Researcher: The target is a SnoaL-like domain-containing protein from Actinomycetota, possibly one domain of it: MGSDDVETVRSIYEAFARGDVDAVFAAMVDDIEWDESPGMPYGGVYHGREEIVSKVFGPILTDVDGFTAEPDEILPLGEDRVFAQGRHGGRGARGPVDARFVHLWTVRDGKVTRYQQLADTQRFREAVGR

The starting binder is a nanobody: QVQLVESGGGLVQPGGSLRLSCVASGFTFGFTVMNWFRQAPGKEREFVAGVFIGENFAYYADSVKGRFTVSRDDAKNTVYLQMNSLKPEDTGVYYCKRGRIGGINNLWGQGTQVTVSS

Here is the predicted structure of the unmutated complex.
Amino acid sequence: MGSDDVETVRSIYEAFARGDVDAVFAAMVDDIEWDESPGMPYGGVYHGREEIVSKVFGPILTDVDGFTAEPDEILPLGEDRVFAQGRHGGRGARGPVDARFVHLWTVRDGKVTRYQQLADTQRFREAVGR
Amino acid sequence: QVQLVESGGGLVQPGGSLRLSCVASGFTFGFTVMNWFRQAPGKEREFVAGVFIGENFAYYADSVKGRFTVSRDDAKNTVYLQMNSLKPEDTGVYYCKRGRIGGINNLWGQGTQVTVSS
């Protein structure tokens, strides 16, 4: 149960790292809720693949060369959530991103239903210059 | 050699149309974002529009939604920006840019000038 959800989330990070966005969204429900920290340039709550790609992934890849999200730990958190903490990498217009993150994933029936990022928004904004 | 070359810019009257091309060479599309940026004199580069290659999903800055369309021709390794209902504030140098997850450097073209004036 909890270990299955951790492996689901781990597979998402692995898919993201290889650029397999189809695999990323295949692990999620169609109406996935994606909550970006308000302090990020991409801050907001988005629903579904189209919003996430257009409001989050697209802008991040526009601002940051070689963007990465590399978890250091992926742990079960209660009954239906997964905690991940790690570091964003890549280079913005003003310097390296090098911002820590926490991601909270809600997993129901083997699919992610909600994602929330808490991040070092100051480092991120300083790197991208906006 | 890895490069991006923009073309199709020019002088056009307000309300007119232009189609920009960005020809890519020397790399294979993986999961890639191909973006259009523009820079007006005295201003910083700003995002205009882009396409997520793996998704075949286009996205736009609010200022150009409904007027600009991004498309691509994979056989020609080319991304297009169709610009309709052009306004003087669309004036600037238009750049094509490649972005990748975890990948190697951003790649920028040299730009093509678009001037909208009567």
């Amino acid at each position: 149960m909890g270990s299955d959800d951790v492996e689901t989330v781990r597979s998402i990070y692995e898919a993201f790292a290889r650029g397999d966005v189809d695999a990323v969204f295949a692990a999620m429900v169609d109406d996935i809720e994606w909550d970006e920290s308000p302090g990020m340039p991409y801050g907001g709550v988005y629903h579904g693949r189209e919003e996430i790609v257009s409001k989050v992934f697209g802008p991040i890849l526009t601002d940051v060369d070689g963007f990465t999200a590399e978890p250091d730990e992926i742990l079960p958190l209660g009954e239906d959530r997964v905690f991940a903490q790690g570091r964003h990498g890549g280079r913005g217009a003003r310097g390296p991103v090098d911002a820590r993150f926490v991601h909270l994933w809600t997993v129901r029936d083997g699919k992610v239903t909600r994602y929330q990022q808490l991040a070092d928004t100051q480092r991120f904004r300083e790197a991208v210059g906006r | 050699q890895v490069q991006l070359v923009e073309s199709g810019g020019g002088l056009v009257q307000p309300g007119g149309s232009l189609r920009l091309s960005c020809v890519a060479s020397g790399f294979t599309f993986g999961f890639t974002v191909m973006n259009w940026f523009r820079q007006a004199p005295g201003k910083e580069r700003e995002f205009v529009a882009g396409v997520f290659i793996g998704e075949n999903f286009a996205y736009y800055a609010d200022s150009v939604k409904g007027r600009f369309t991004v498309s691509r021709d994979d056989a020609k390794n080319t991304v297009y920006l169709q610009m309709n209902s052009l306004k003087p504030e669309d004036t600037g140098v238009y750049y094509c840019k490649r972005g990748r997850i975890g990948g190697i450097n951003n790649l920028w073209g040299q730009g093509t000038q678009v001037t909208v004036s009567s």

What is the site like?

Modeller: The target's helices present hydrophobic F16, V21, V53, F57 and L61 alongside polar T62, and a loop carries D65 and F67. Numbering is sequential along each chain, with no antibody scheme. All structures and binding outcomes here are computed rather than measured.

Researcher: What does the substitution G102I, in the binder's CDR3 loop, do?

Modeller: It is predicted to diminish binding. G102 makes a backbone hydrogen bond with target F67, while the isoleucine candidate has no reliable pose. A branched side chain may not fit so near the target's backbone.

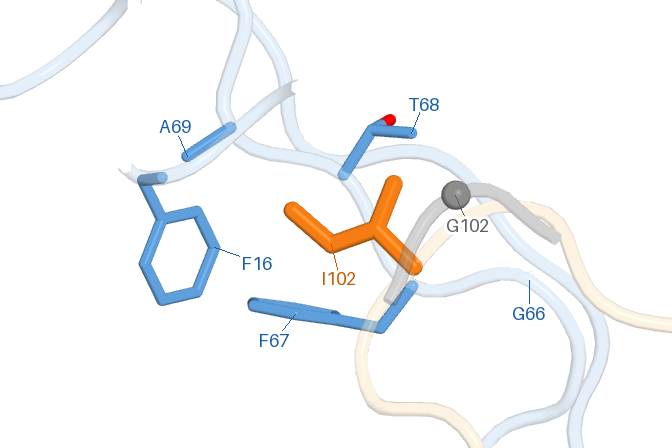
G102I overlaid on the earlier pose near target F16, G66 and F67, with the old side chain gray, the new orange and target residues blue. The close-ups each come from a single predicted structure, whose polar contacts are dashed; only those that persist from model to model count as bonds in the text.

Researcher: And V33N in CDR1 with E55V in CDR2?

Modeller: The pair is expected to reduce affinity. V33 rests against target L61, and E55 touches target V21 and forms a salt bridge with R49. The candidate cannot be placed confidently; added polarity at 33 or lost charge at 55 could be responsible.

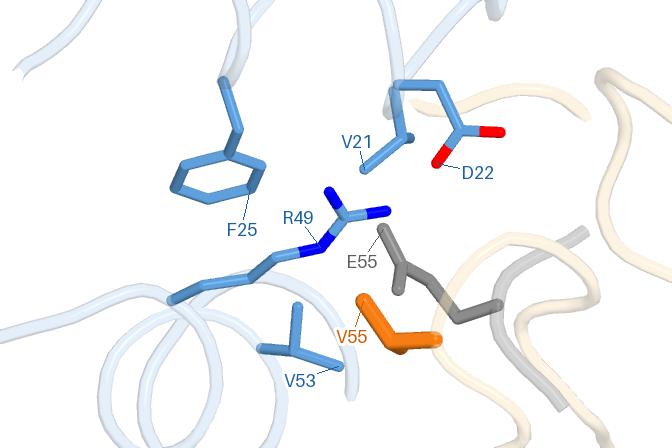
E55V near target V21, D22 and R49.

Researcher: What about K97G in CDR3?

Modeller: It is predicted to destabilize the complex. The lysine donates a hydrogen bond to the backbone of target T62. Glycine has no side chain to do that, and no dependable pose emerges.

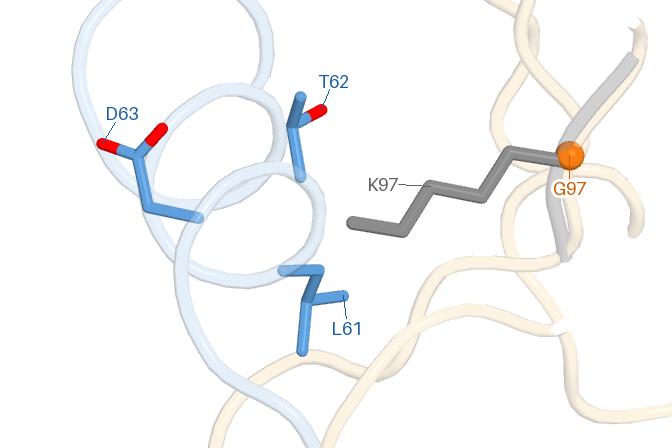
K97G overlaid on the earlier pose near target L61, T62 and D63.

Researcher: How does E55Y fare?

Modeller: Affinity is expected to be reduced, and the pose is uncertain. Like valine, tyrosine removes a negative charge near target D22 but gives up the salt bridge to R49, which may matter more in this design.

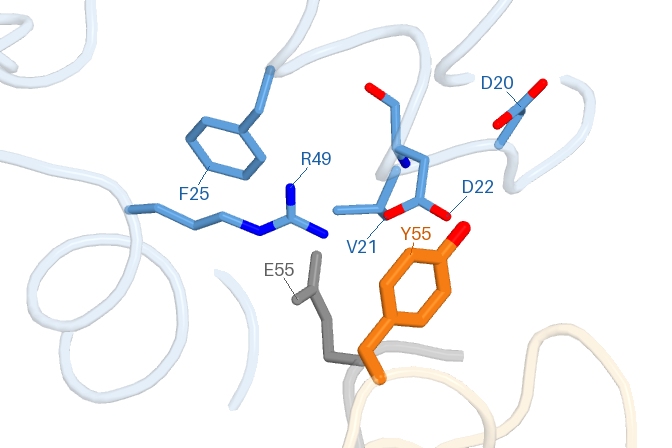
E55Y overlaid on the earlier pose near target V21, D22 and R49.

Researcher: Suppose CDR3 takes G99W and G103L.

Modeller: That candidate is predicted to diminish binding. The glycines only graze target L61 and G66, respectively. Their bulky replacements yield no clear pose, perhaps through crowding or a changed loop shape.

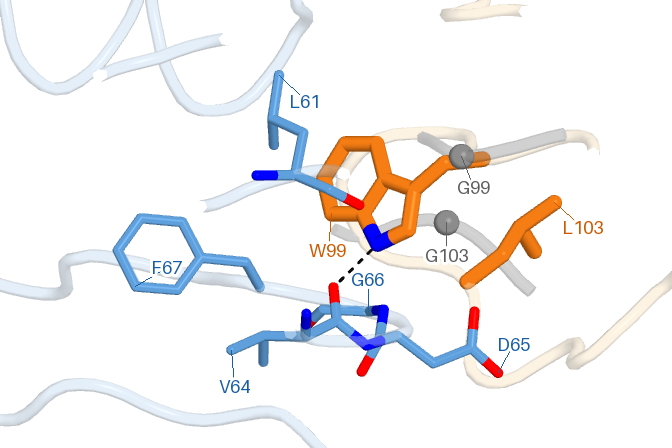
G99W and G103L near target L61, D65 and G66.

Researcher: And I101L with N105E, also in CDR3?

Modeller: Together they are predicted to boost binding, replacing the starting design as the current lead. L101 keeps isoleucine's contacts with target F16 and L61 and adds G19. E105 lies against target D65, which asparagine only brushed, despite their like charges. The backbone bond to target F67 shifts from binder G102 to G103, and framework F47 meets target T62. The loop may sit better, though neither substitution can be credited alone.

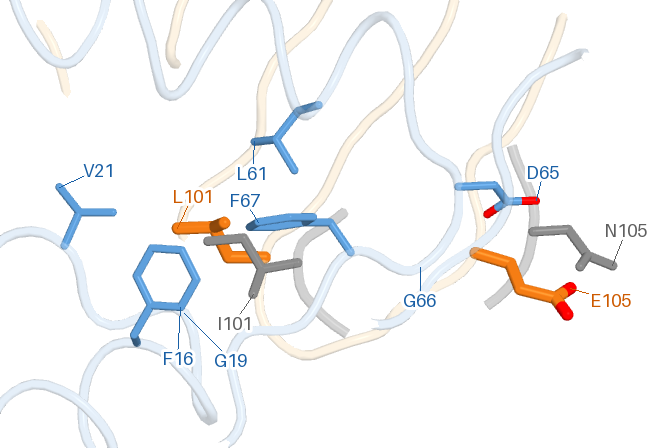
I101L and N105E near target F16, G19, L61 and D65.

Researcher: What does F31L in CDR1 do to that lead?

Modeller: It is expected to reduce affinity. Phenylalanine contacts target V21; leucine reaches both V21 and G19, and binder K97 gains a salt bridge to target D65. These contacts don't explain the decline.

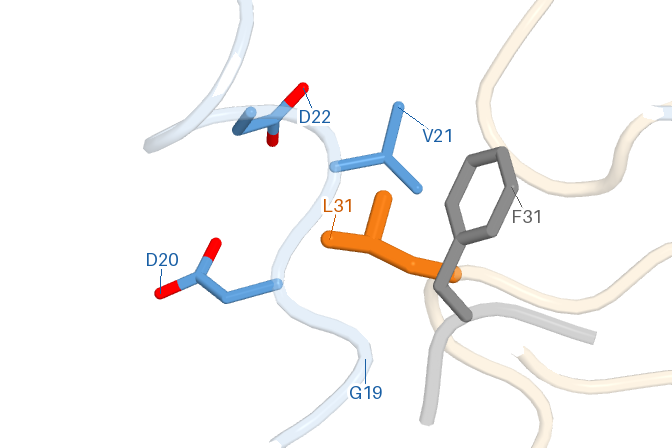
F31L near target G19 and V21.

Researcher: How about Y59A in CDR2 with G102T?

Modeller: They are predicted to destabilize the complex severely. In the current lead, Y59 skims target G58, and G102 lightly touches target F16, A17, G19 and F67. The candidate has no trustworthy pose. Crowding at 102 is plausible, but losing the tyrosine could also contribute.

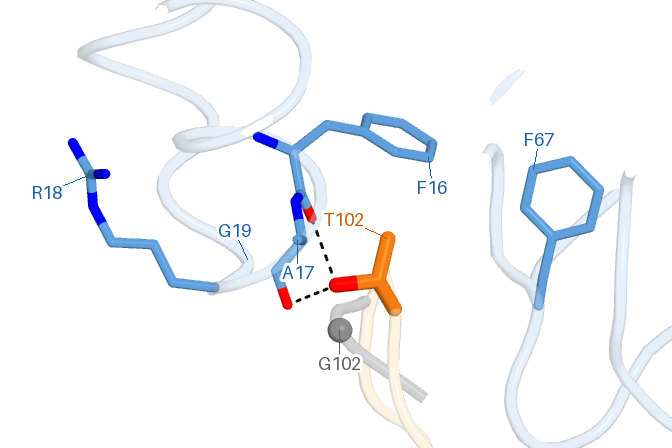
G102T near target F16, A17, G19 and F67.

Researcher: And G54M in CDR2 with E105T?

Modeller: Binding is predicted to diminish. Binder G54 grazes target R49, and E105 rests against target D65. The candidate's placement is unresolved, so the cause is unclear, but removing the like charge is not enough to carry the pair.

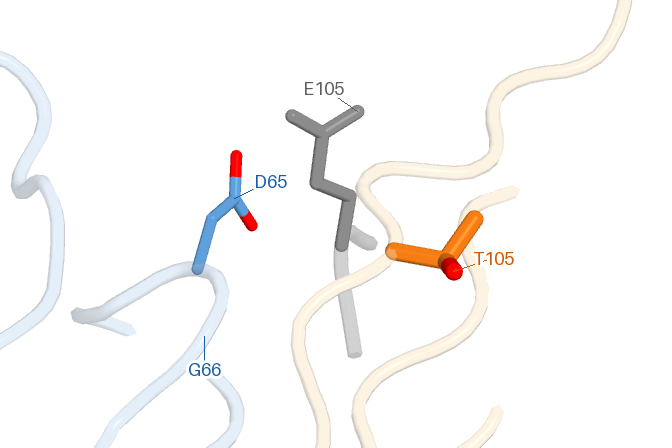
E105T near target D65 and G66.

Researcher: What happens with G102P alone?

Modeller: It is expected to reduce affinity sharply. Glycine sits close to target F16 and A17, and proline leaves no convincing pose. As with isoleucine and threonine, this suggests the position needs glycine's small size or backbone freedom.

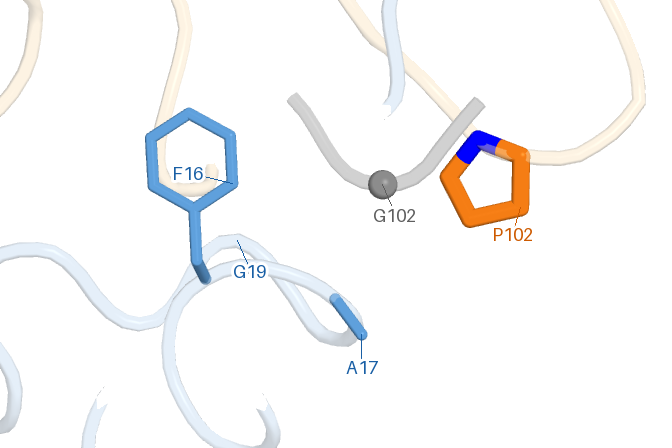
G102P overlaid on the earlier pose near target F16, A17 and G19.

Researcher: And next door, G103N?

Modeller: Predicted binding is about unchanged, and the current lead stays. Asparagine loses glycine's backbone bond to target F67 and makes no lasting contact. Binder N106 also loses its backbone bond to target D65, but a new salt bridge from binder K97 to D65 may compensate.

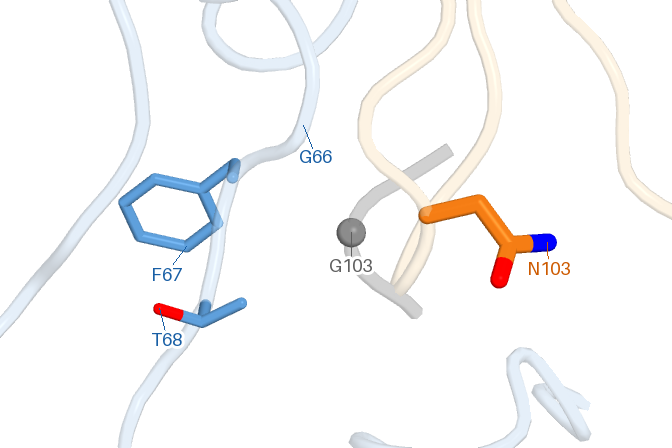
G103N near target G66, F67 and T68.

Researcher: What about F52P in CDR2 with G99T?

Modeller: This candidate is predicted to stabilize the complex and becomes the current lead. F52 covers target V53, F57, G58 and L61, whereas proline keeps only V53. Binder F31 now reaches target V53 and F57, perhaps using the vacated space, and forms a backbone bond with G19. T99 adds packing against target L61 that glycine lacked. The gain belongs to the pair, and comes despite lost hydrogen bonds from binder K97 and G103 to target T62 and F67.

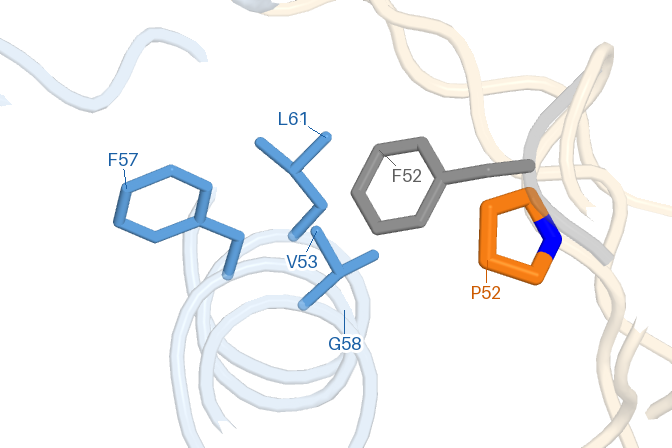
F52P near target V53, F57, G58 and L61.

Researcher: How does F57Y in the binder's CDR2 do with G102M?

Modeller: The combination is predicted to diminish binding greatly. Binder F57 lies against target E50, V53 and S54, while G102 just brushes target A17. No reliable pose results. That fits a need for glycine at 102, though the tyrosine's effect isn't isolated.

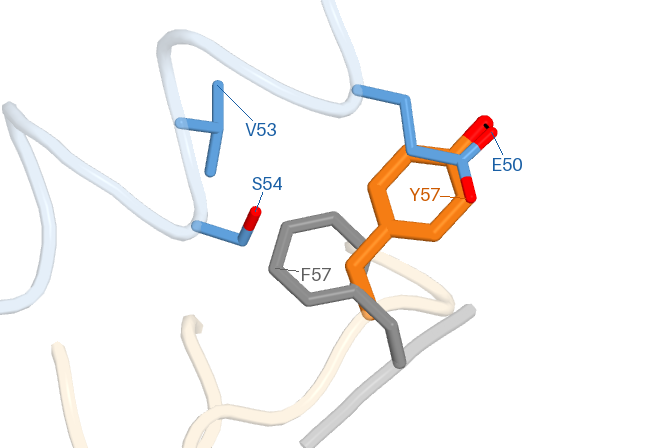
Binder F57Y near target E50, V53 and S54.

Researcher: And N106P in CDR3?

Modeller: It is expected to enhance affinity and is carried into the current lead. Proline gives up asparagine's hydrogen bond to target D65 but still packs there. Binder F31 gains target G58, while binder Y59 bonds to the backbone of target S54 and touches P59. Binder N35 loses its hydrogen bond to target T62, and E55 its salt bridge to target R49. Proline may stiffen CDR3 in a useful shape.

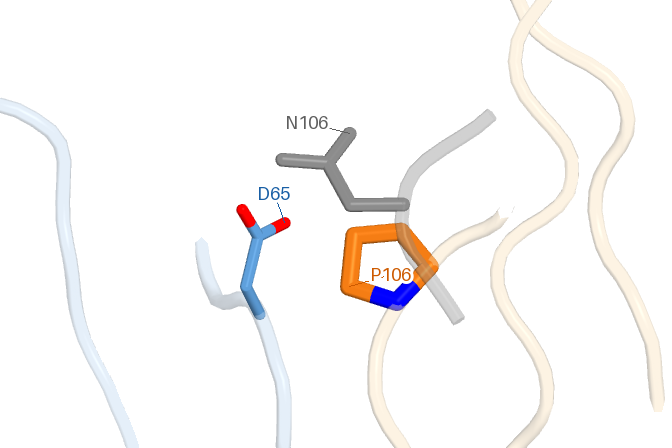
N106P beside target D65.

Researcher: Suppose CDR2 takes G54R and N56S.

Modeller: The complex is predicted to be strongly destabilized. Neither original residue contacts the target consistently, nor does the serine. R54 forms a salt bridge with target E50, but binder F31 loses its bond to target G19 and its contact with G58. The new charge pair may draw the binder out of a better position.

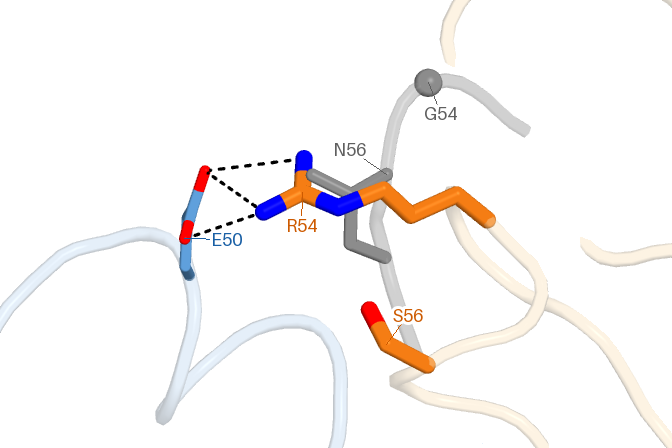
G54R and N56S with target E50, the earlier binder overlaid on the new pose.

Researcher: What do F31Y and L101F do together?

Modeller: They are expected to reduce affinity substantially. F101 keeps leucine's contacts with target F16 and L61 and spreads onto V21, F57 and F67. Y31 leaves the hydrophobic patch that phenylalanine occupied for target G19, D20 and D22, losing the backbone bond. The rings may compete for space, or the hydroxyl may resist burial.

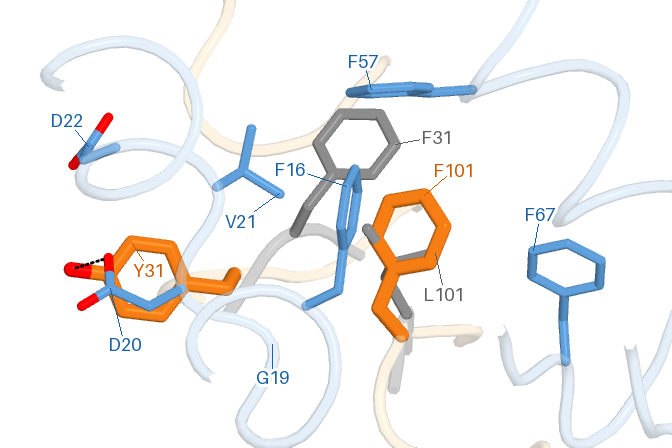
L101F and F31Y near target F16, G19, V21, D22 and F57.

Researcher: And G30L in CDR1?

Modeller: It is predicted to diminish binding. Glycine skims target R18 and G19; leucine packs against G19, but the backbone bond between binder G103 and target F67, present again in the current lead, disappears. The added bulk may shift the binder.

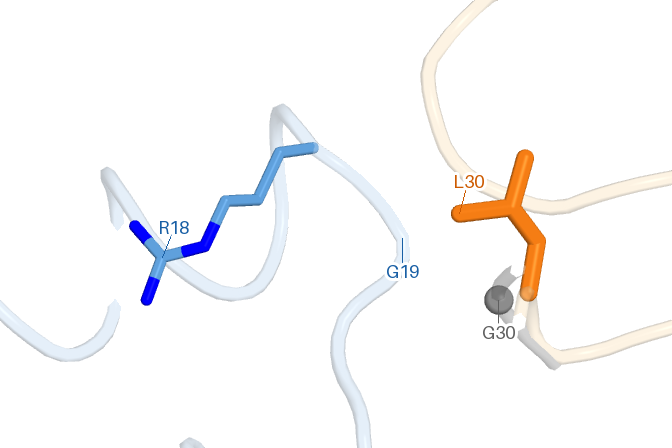
G30L near target R18 and G19.

Researcher: Which design is best overall, and what does this target want?

Modeller: The best carries F52P, G99T, I101L, N105E and N106P. Together they are predicted to boost binding greatly over the start, with moderate confidence in the modelled interface. Its sequence is: QVQLVESGGGLVQPGGSLRLSCVASGFTFGFTVMNWFRQAPGKEREFVAGVPIGENFAYYADSVKGRFTVSRDDAKNTVYLQMNSLKPEDTGVYYCKRTRLGGIEPLWGQGTQVTVSS

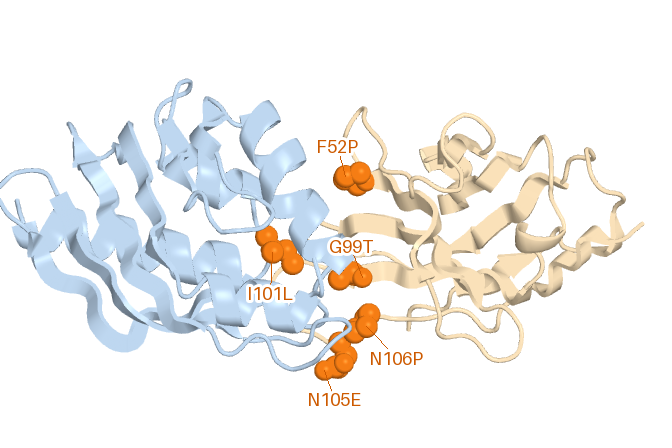
The final complex, with the target pale blue, the binder pale orange and side chains that differ from the start as orange spheres.

The predictions favor hydrophobic coverage of the target's helices. Binder F31 spans target V21, V53, F57, G58 and L61, with a backbone bond to G19. Binder L101 covers target F16, G19 and L61, and the compact V33 and T99 also meet L61. Binder aromatics F47, F57 and Y59 lie along the target's V53 to T62 stretch. Proline suits position 106, and also 52 when paired with T99.

Around that core, the modelled interface pairs opposite charges: binder K97 with target D65, E105 with target R91, and framework E44 with target R94.

The predictions favor keeping glycine at binder positions 30 and especially 102, where every candidate with a replacement fares worse. They argue against leucine at 31, tyrosine at 55, glycine at 97, and the combinations F31Y with L101F or G54R with N56S. An extra contact appears not to pay when it disturbs the placement of F31 or CDR3.